# Antibody variants against an ArsR family transcriptional regulator

Target, an ArsR family transcriptional regulator: MEDKNESLKERILKEMTVDYSNALEKNFEIAKQMVQITKEGKINVLKKESLTVREQIQAYLIGKLYAKVAGLTDNEFVGNKEFEDELGLPGGSLRPQLKNLRDSNQISQKKSGNNVLHFMPLNLVERTLNDLKVKLK

Starting Fv (heavy H: and light L:, each numbered sequentially; target residues have no prefix): VH: QVQLVQSGAEVKKPGASVKVSCKASGYTLTDHHIHWVRQAPGQGLEWVGWIYPQFFITFYAQKFRGRVTMTRDTSISTAYMELSRLRSDDTAVYYCARIGEGYHYPGFGYWGRGTLVTVSS VL: QAVLTQPPSVSGAPGQRVTISCTGSSSNIGKGRAVHWYQQLPGTAPKLLIYGNNNRASGVPDRFSGSKSGTSASLAITGLQAEDEADYYCQSYDSSLYAEVFGGGTQLTVL

A model of the two together, with the target as the first chain:
Amino acid sequence: MEDKNESLKERILKEMTVDYSNALEKNFEIAKQMVQITKEGKINVLKKESLTVREQIQAYLIGKLYAKVAGLTDNEFVGNKEFEDELGLPGGSLRPQLKNLRDSNQISQKKSGNNVLHFMPLNLVERTLNDLKVKLK
Amino acid sequence: QVQLVQSGAEVKKPGASVKVSCKASGYTLTDHHIHWVRQAPGQGLEWVGWIYPQFFITFYAQKFRGRVTMTRDTSISTAYMELSRLRSDDTAVYYCARIGEGYHYPGFGYWGRGTLVTVSS
Amino acid sequence: QAVLTQPPSVSGAPGQRVTISCTGSSSNIGKGRAVHWYQQLPGTAPKLLIYGNNNRASGVPDRFSGSKSGTSASLAITGLQAEDEADYYCQSYDSSLYAEVFGGGTQLTVL
């Protein structure tokens, strides 16, 4: 007589797993309201006057993900100088917000040589965009 | 240490296909595009296209559309480029490449050693 | 025809300065796309030399420098040495082709 009860392993695999591989496609329409990407591969954060520095950082990083899918950039990883140059914000405004976002797990970091680079992990894209969307009202 | 290890040289007849492999180590294959660049004997570098392994998205230079297919197997950290309906002017060294560790706008910092494909009758 | 134009060859004596030009168009260098430079020794893969117009890759001596202006870029090599004898390629992105584009290459001879 075979035991046909579902194992704990099977229940975990069936009911407790998630797949973020489609995050960019699923959230395209929201992201389109937050950023534009130029043919040069530059990210324009839309409605910046309605966004805090940390929200501009998050929108910028999401824009880099979409630009990378489109092949307009190879690189989703962003250093401090790029944020300063592309968002037009002084380092004194950016560094505390980058630290806050990292420490609260709202963005991720990657070490490259002596430098810290920042990126938006796929599992945070939907939540971040939904939070940003509230600001568009 | 990032390395891109390519498959060995191939000799093919016109009309055949070739599939070149590029095994990535020292990083996670899905983190970066893999670009393919070829160089015919005595000639310059020619970009073929890229694959983004994370989402299995490809983009090919117009010259190669309809003849090139780029794929990957993430379980063995390997990207592939297949070129079909080979002609003698497809004889070249085929390189895979990835962006380097530079800031902002890195170039291709990592290259395979190249795979010579010779097409002769 | 290469999208980016380089002189086919340049030469210089040891210790001299040479420059290699890279001419593009309004759809690539002129649209603000970055320029990268590669050195290729015979029988080897290209090696990244300059990225993002003017940044030296790791391990590249400071006698190599890059610049960009308008639709053109330039690689300068000062204090020319025998081991600098190689082929040099510029590279950028073309926004109209949606493609990486290379120069035709420049053969540097050290006299």

All structures and binding outcomes here come from computation, and none has been measured.

## Candidate 1: H:D31P

H:D31, in CDR-H1, hydrogen-bonds to target K68 through its backbone. With proline introduced, predicted affinity falls sharply. The variant has no reliable binding pose, possibly because the proline ring restricts the backbone that has to meet K68. The starting Fv remains the working design.

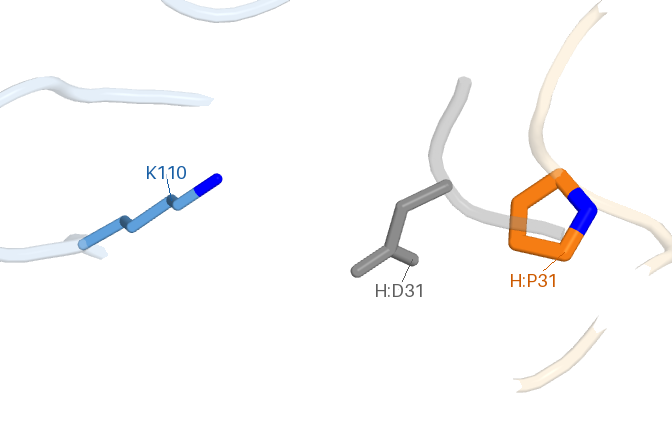
H:D31P near target K110, with the old side chain gray, the new one orange and the target residue blue. These views use one predicted model apiece and draw its polar contacts as dashes; a bond that most other predictions lack is treated as absent in the text.

## Candidate 2: L:R33M

L:R33, in CDR-L1, hydrogen-bonds to the backbone of K39 and E40 and rests against E40. The computed verdict on methionine is a large loss, with no convincing placement on the target. Methionine is long too, but its side chain cannot donate hydrogen bonds, which probably costs the light chain an anchor. Arginine stays.

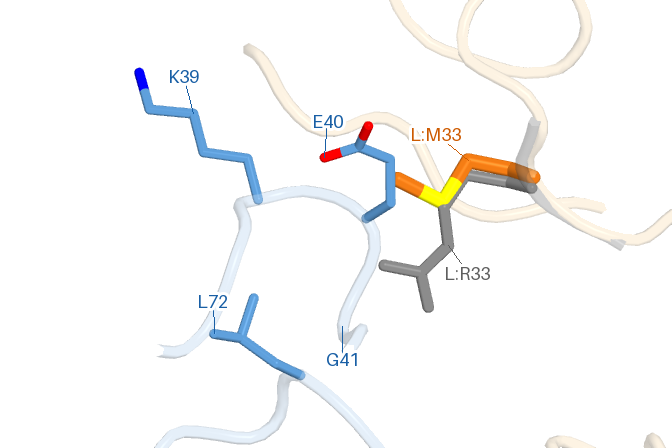
L:R33M overlaid on the earlier pose, with target K39, E40, G41 and L72.

## Candidate 3: H:I57W + L:Y98V

H:I57 in CDR-H2 only grazes V69, as L:Y98 in CDR-L3 does K39. With this pair, predicted binding suffers badly and the pose becomes uncertain. Tryptophan may crowd the interface, or valine may leave its loop unsupported, but the effects cannot be separated. Neither change is kept.

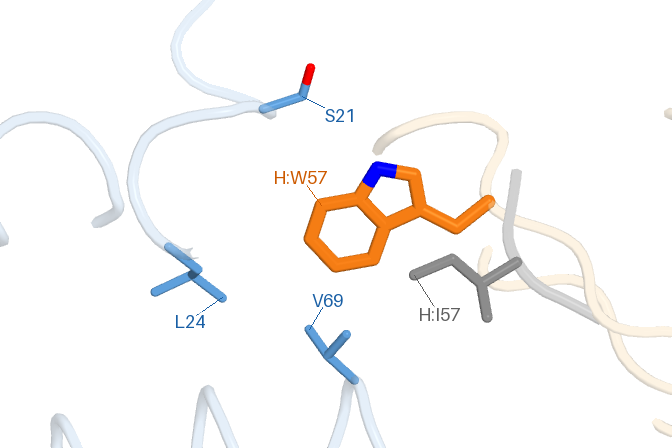
H:I57W beside target S21, L24 and V69.

## Candidate 4: H:P106E

H:P106, in CDR-H3, lightly brushes N75. Computationally, the glutamate variant binds better than the working design. The new residue has no consistent target contact, so the contacts leave the gain unexplained. H:P106E joins the working design.

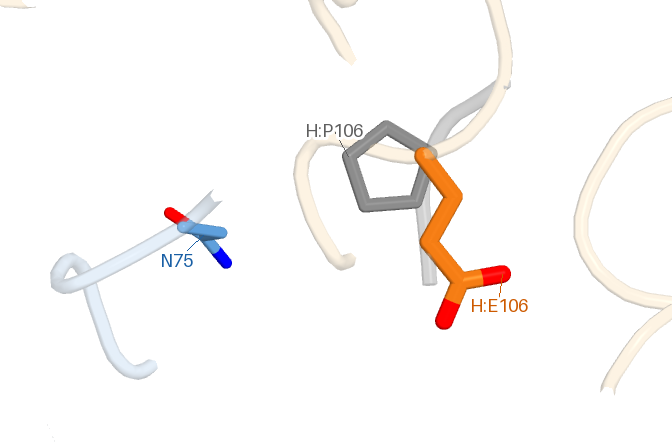
H:P106E beside target N75.

## Candidate 5: H:I99T

H:I99, in CDR-H3, lies against D74 and N75. With threonine in its place, modelled affinity drops steeply, and no dependable pose emerges. Both target residues are polar, but the need here seems to be nonpolar bulk that fits against them, which the smaller threonine supplies poorly. Isoleucine stays.

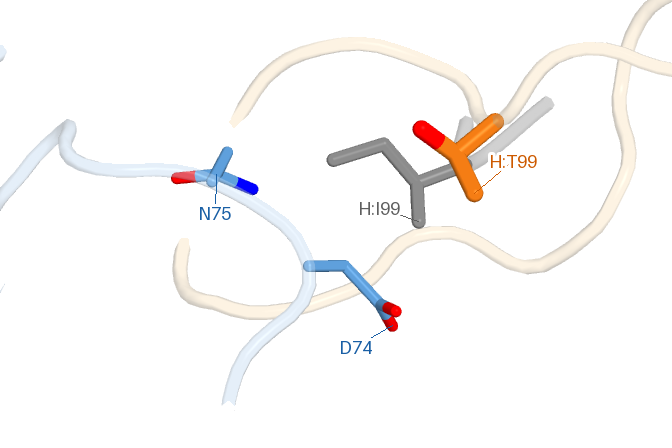
H:I99T with target D74 and N75.

## Candidate 6: H:H32N + L:Y93F

H:H32 in CDR-H1 sits against F77, and L:Y93 in CDR-L3 against L72. The prediction for the pair is a loss.

L:F93 still meets L72, but H:N32 leaves F77 and only skims K68. The pose shifts: H:H33 and H:H35 lose their hydrogen bonds to D74, while the H:Y105 backbone gains one to N75. Removing the ring beside F77 could be responsible, as could removing the tyrosine hydroxyl. Both changes are dropped.

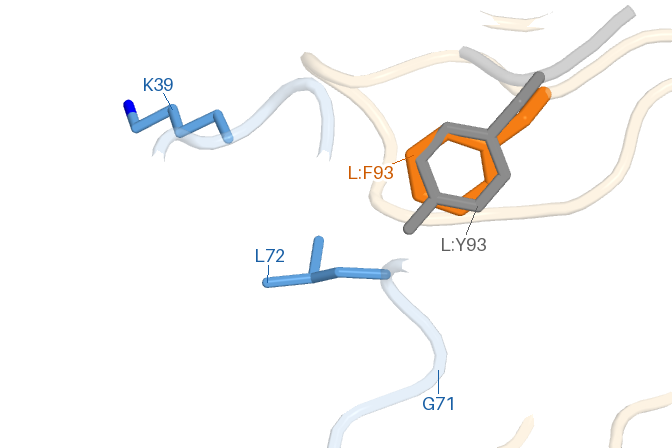
L:Y93F with target K39, G71 and L72.

## Candidate 7: L:Y98E

L:Y98, with its glancing contact to K39, now changes alone. Predicted binding suffers heavily, and the Fv finds no clear pose, even though an acid near a lysine looks sensible. So slight a contact does not explain the loss. Perhaps the aromatic ring supports CDR-L3, which would also fit the pair containing valine here. Tyrosine stays.

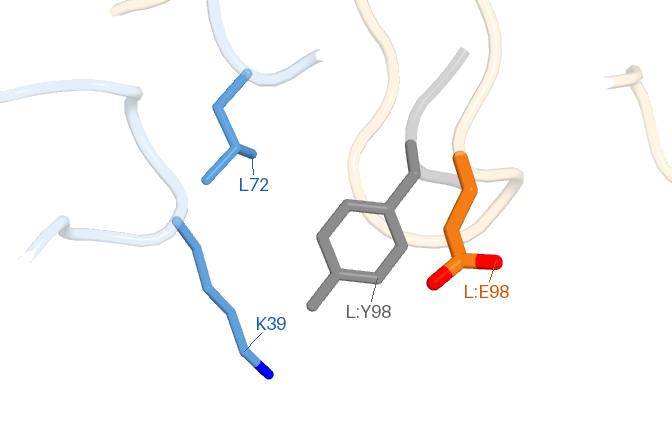
L:Y98E overlaid on the earlier pose, with target K39 and L72.

## Candidate 8: L:E100R

L:E100, in CDR-L3, holds a negative charge close to the acidic D74. In the model, the arginine variant binds more favorably than the working design.

L:R100 forms a salt bridge with D74, so the likely cause is repulsion turned into attraction. CDR-H3 contacts also adjust. H:E106 now touches and hydrogen-bonds to T73, H:Y103 trades K81 for N75, and H:E101 loses its bond to S112. L:E100R is carried forward alongside H:P106E.

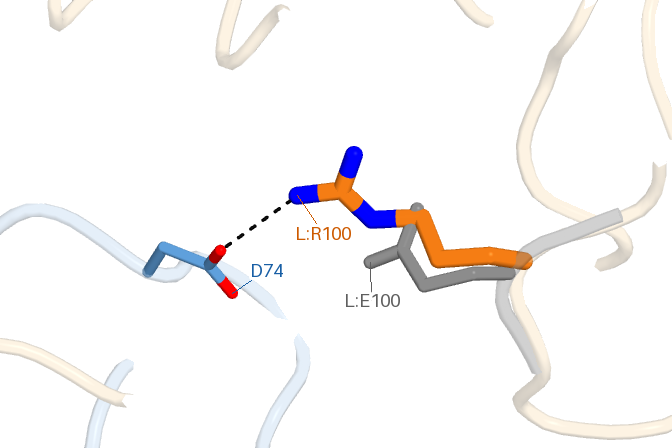
L:E100R beside target D74.

## Candidate 9: H:F108V

H:F108, in CDR-H3, makes only marginal contact with D74. With valine introduced, expected affinity falls a long way. H:V108 has no persistent target contact, and H:Y103 comes off N75. That is little to account for so large a loss, so the ring may mainly support the loop from within. Phenylalanine stays.

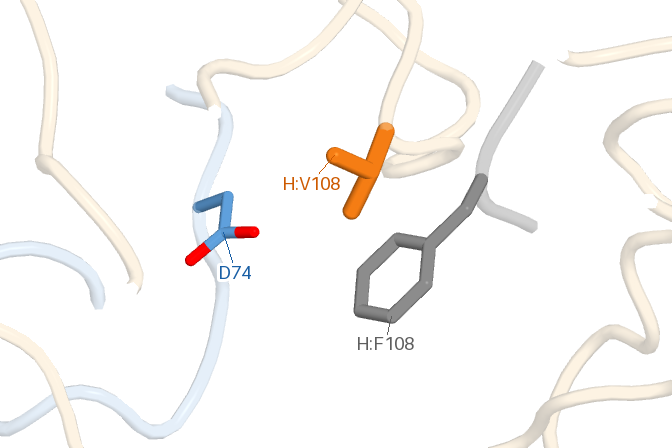
H:F108V near target D74.

## Candidate 10: H:E106P

H:E106 now lies against T73 and D74, hydrogen-bonding to T73 and the D74 backbone despite the nearby like charge. The computed verdict on restoring proline is a loss.

H:P106 rests against N75 instead. New hydrogen bonds form from H:G102 to N75 and H:Y103 to K81, but apparently do not compensate. Glutamate also ranks above proline in candidate 4, where it lacks consistent contacts, so backbone freedom may matter along with its bonds. H:E106 is retained.

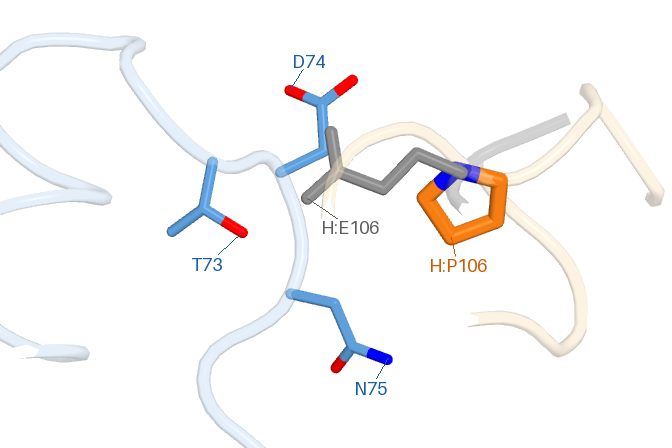
H:E106P with target T73, D74 and N75.

## Candidate 11: H:F55D

H:F55, in CDR-H2, covers a hydrophobic patch formed by target residues L24, V69 and L122. With aspartate, predicted binding suffers. H:D55 just reaches S21 and V69, and H:H33 loses its hydrogen bond to D74, although L:R33 gains one to the L72 backbone. A short, charged side chain is probably a poor match for this greasy surface. The change is discarded.

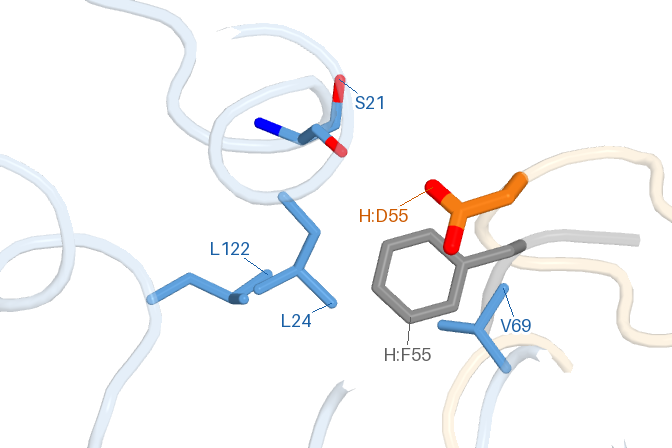
H:F55D with target S21, L24, V69 and L122.

## Candidate 12: H:H35Y

H:H35, in CDR-H1, touches D74 and hydrogen-bonds to it. Computationally, the tyrosine variant binds far worse than the working design. H:Y35 still bonds to D74 but loses the close packing, and H:H33 loses both its bond and its packing there. The longer side chain likely disturbs the fit around this aspartate. Histidine stays.

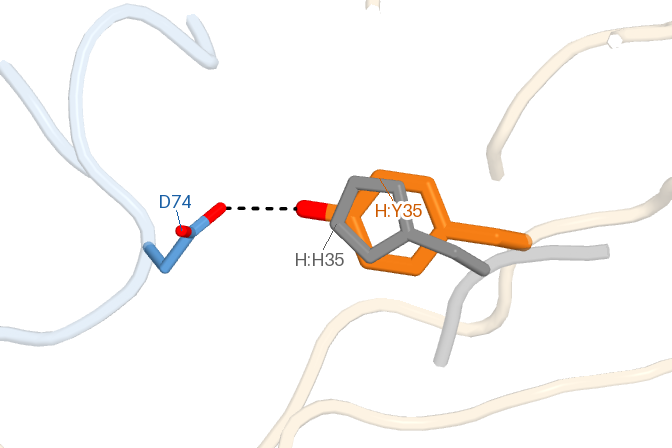
H:H35Y beside target D74.

## Candidate 13: H:F55L + L:K31A

H:F55 contacts target L24, V69 and L122, while L:K31 in CDR-L1 lies against E40 and forms a salt bridge with it. With both changes introduced, predicted affinity rises.

H:L55 settles against S21, and L:A31 hardly reaches E40. Elsewhere, H:E101 regains its bond to S112, H:Y103 moves from N75 to K81 and E82, and packing is lost between H:E106 and D74 and between L:Y98 and L72. The smaller side chains may let CDR-H3 sit better, but neither change can be credited alone. Both enter the working design.

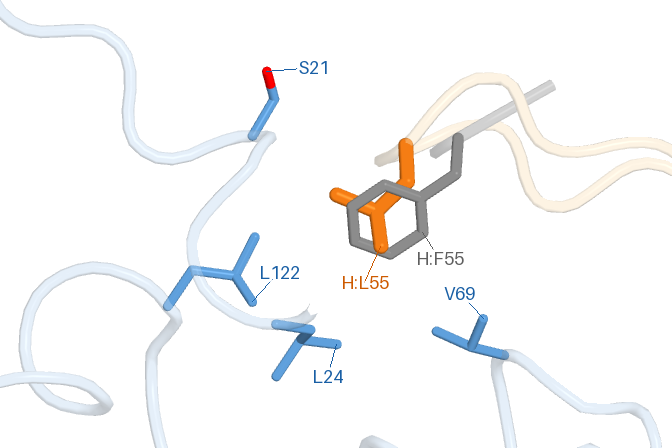
H:F55L with target S21, L24, V69 and L122.

## Candidate 14: H:F56S

H:F56, in CDR-H2, has no lasting contact with the target. The modelled verdict on serine is roughly neutral. Serine makes no lasting contact either, suggesting that this position contributes little to the interface. The working design keeps phenylalanine.

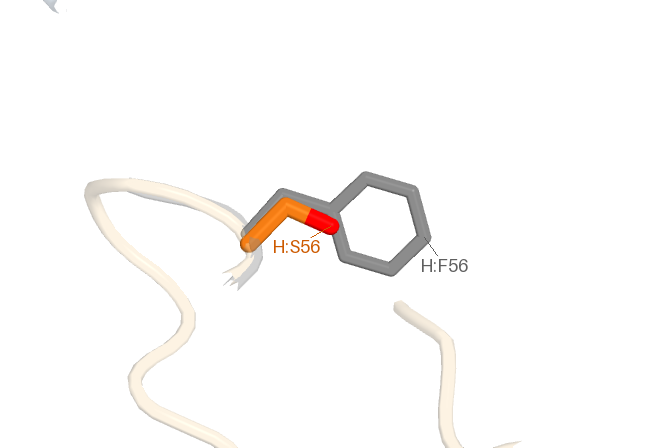
H:F56S, with no target residue close enough to draw.

## Candidate 15: H:Y52N

H:Y52, in CDR-H2, lies across K68 and V69 and hydrogen-bonds to E76. With asparagine, predicted binding weakens.

H:N52 only brushes K68. CDR-H1 gains backbone hydrogen bonds to K68 and D74, but H:H32 leaves F77, H:I99 leaves N75, and H:E106 loses its bond to T73. Asparagine seems too short to replace either the ring's surface or the hydroxyl's reach. Tyrosine stays.

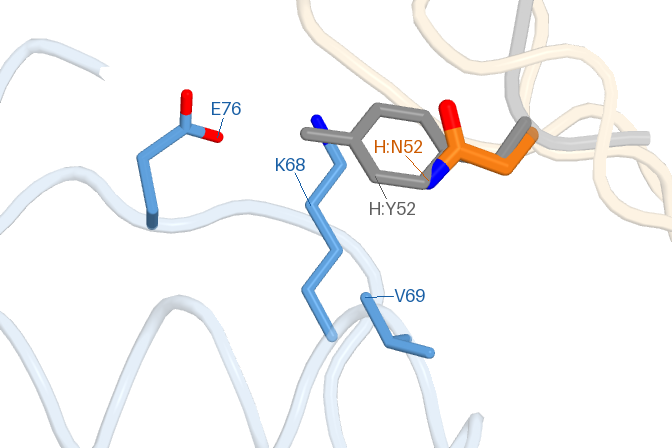
H:Y52N with target K68, V69 and E76.

## Candidate 16: H:D31W + H:H33N

In CDR-H1, H:D31 now touches F77 and forms a salt bridge with K110, besides its backbone bond to K68. H:H33 lies against K68 and D74, hydrogen-bonding to D74 and the K68 backbone. In the model, this pair binds less favorably than the working design.

H:W31 keeps the K68 and F77 contacts but lacks the salt bridge, while H:N33 holds D74 and lets go of K68. H:H32 gains a bond to K110, and H:Y52 loses its bond to E76. Either the missing charge or the missing histidine ring could explain the loss. Neither change is kept.

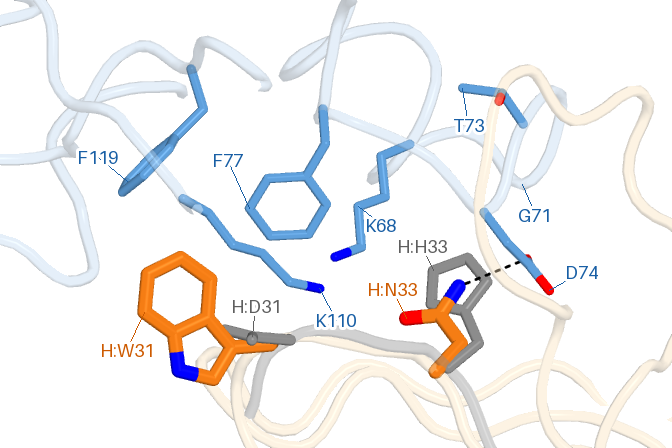
H:D31W + H:H33N with target residues including K68, D74, F77 and K110.

## The resulting design and what the target favors

The best design is candidate 13, carrying H:F55L + H:P106E + L:K31A + L:E100R. It is predicted to bind far better than the starting Fv, with a confidently modelled interface.

Its sequence: VH: QVQLVQSGAEVKKPGASVKVSCKASGYTLTDHHIHWVRQAPGQGLEWVGWIYPQLFITFYAQKFRGRVTMTRDTSISTAYMELSRLRSDDTAVYYCARIGEGYHYEGFGYWGRGTLVTVSS VL: QAVLTQPPSVSGAPGQRVTISCTGSSSNIGAGRAVHWYQQLPGTAPKLLIYGNNNRASGVPDRFSGSKSGTSASLAITGLQAEDEADYYCQSYDSSLYARVFGGGTQLTVL

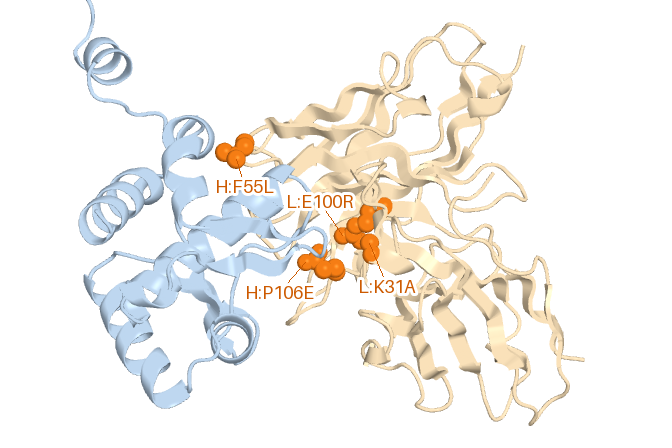
The final complex, with the target pale blue, the binder pale orange and side chains that differ from the start as orange spheres.

The predictions favor a binder built around target D74. That means histidines at H:33 and H:35 for hydrogen bonds, nonpolar isoleucine at H:99 for packing, and arginine at L:100 for an opposite charge. Nearby, glutamate is preferred to proline at H:106, where it bonds to T73 and the D74 backbone.

Around that center, the modelled interface uses an acid at H:31 for K110 and rings at H:32, H:50, H:52 and L:93 against F77, G71, K68/V69 and L72, respectively. L:R33 donates hydrogen bonds to the target backbone, while H:E101 reaches S112 and H:Y103 reaches the helix carrying K81, E82 and D85. H:55 does best when hydrophobic, though leucine is tested only together with L:K31A.

The predictions argue against proline at H:31, acids at H:55, L:98 or L:100, tyrosine's extra length at H:35, and small polar replacements at H:52 or H:99. They also favor keeping the aromatic L:Y98 and H:F108, whose replacement is costly despite their modest contact with the target.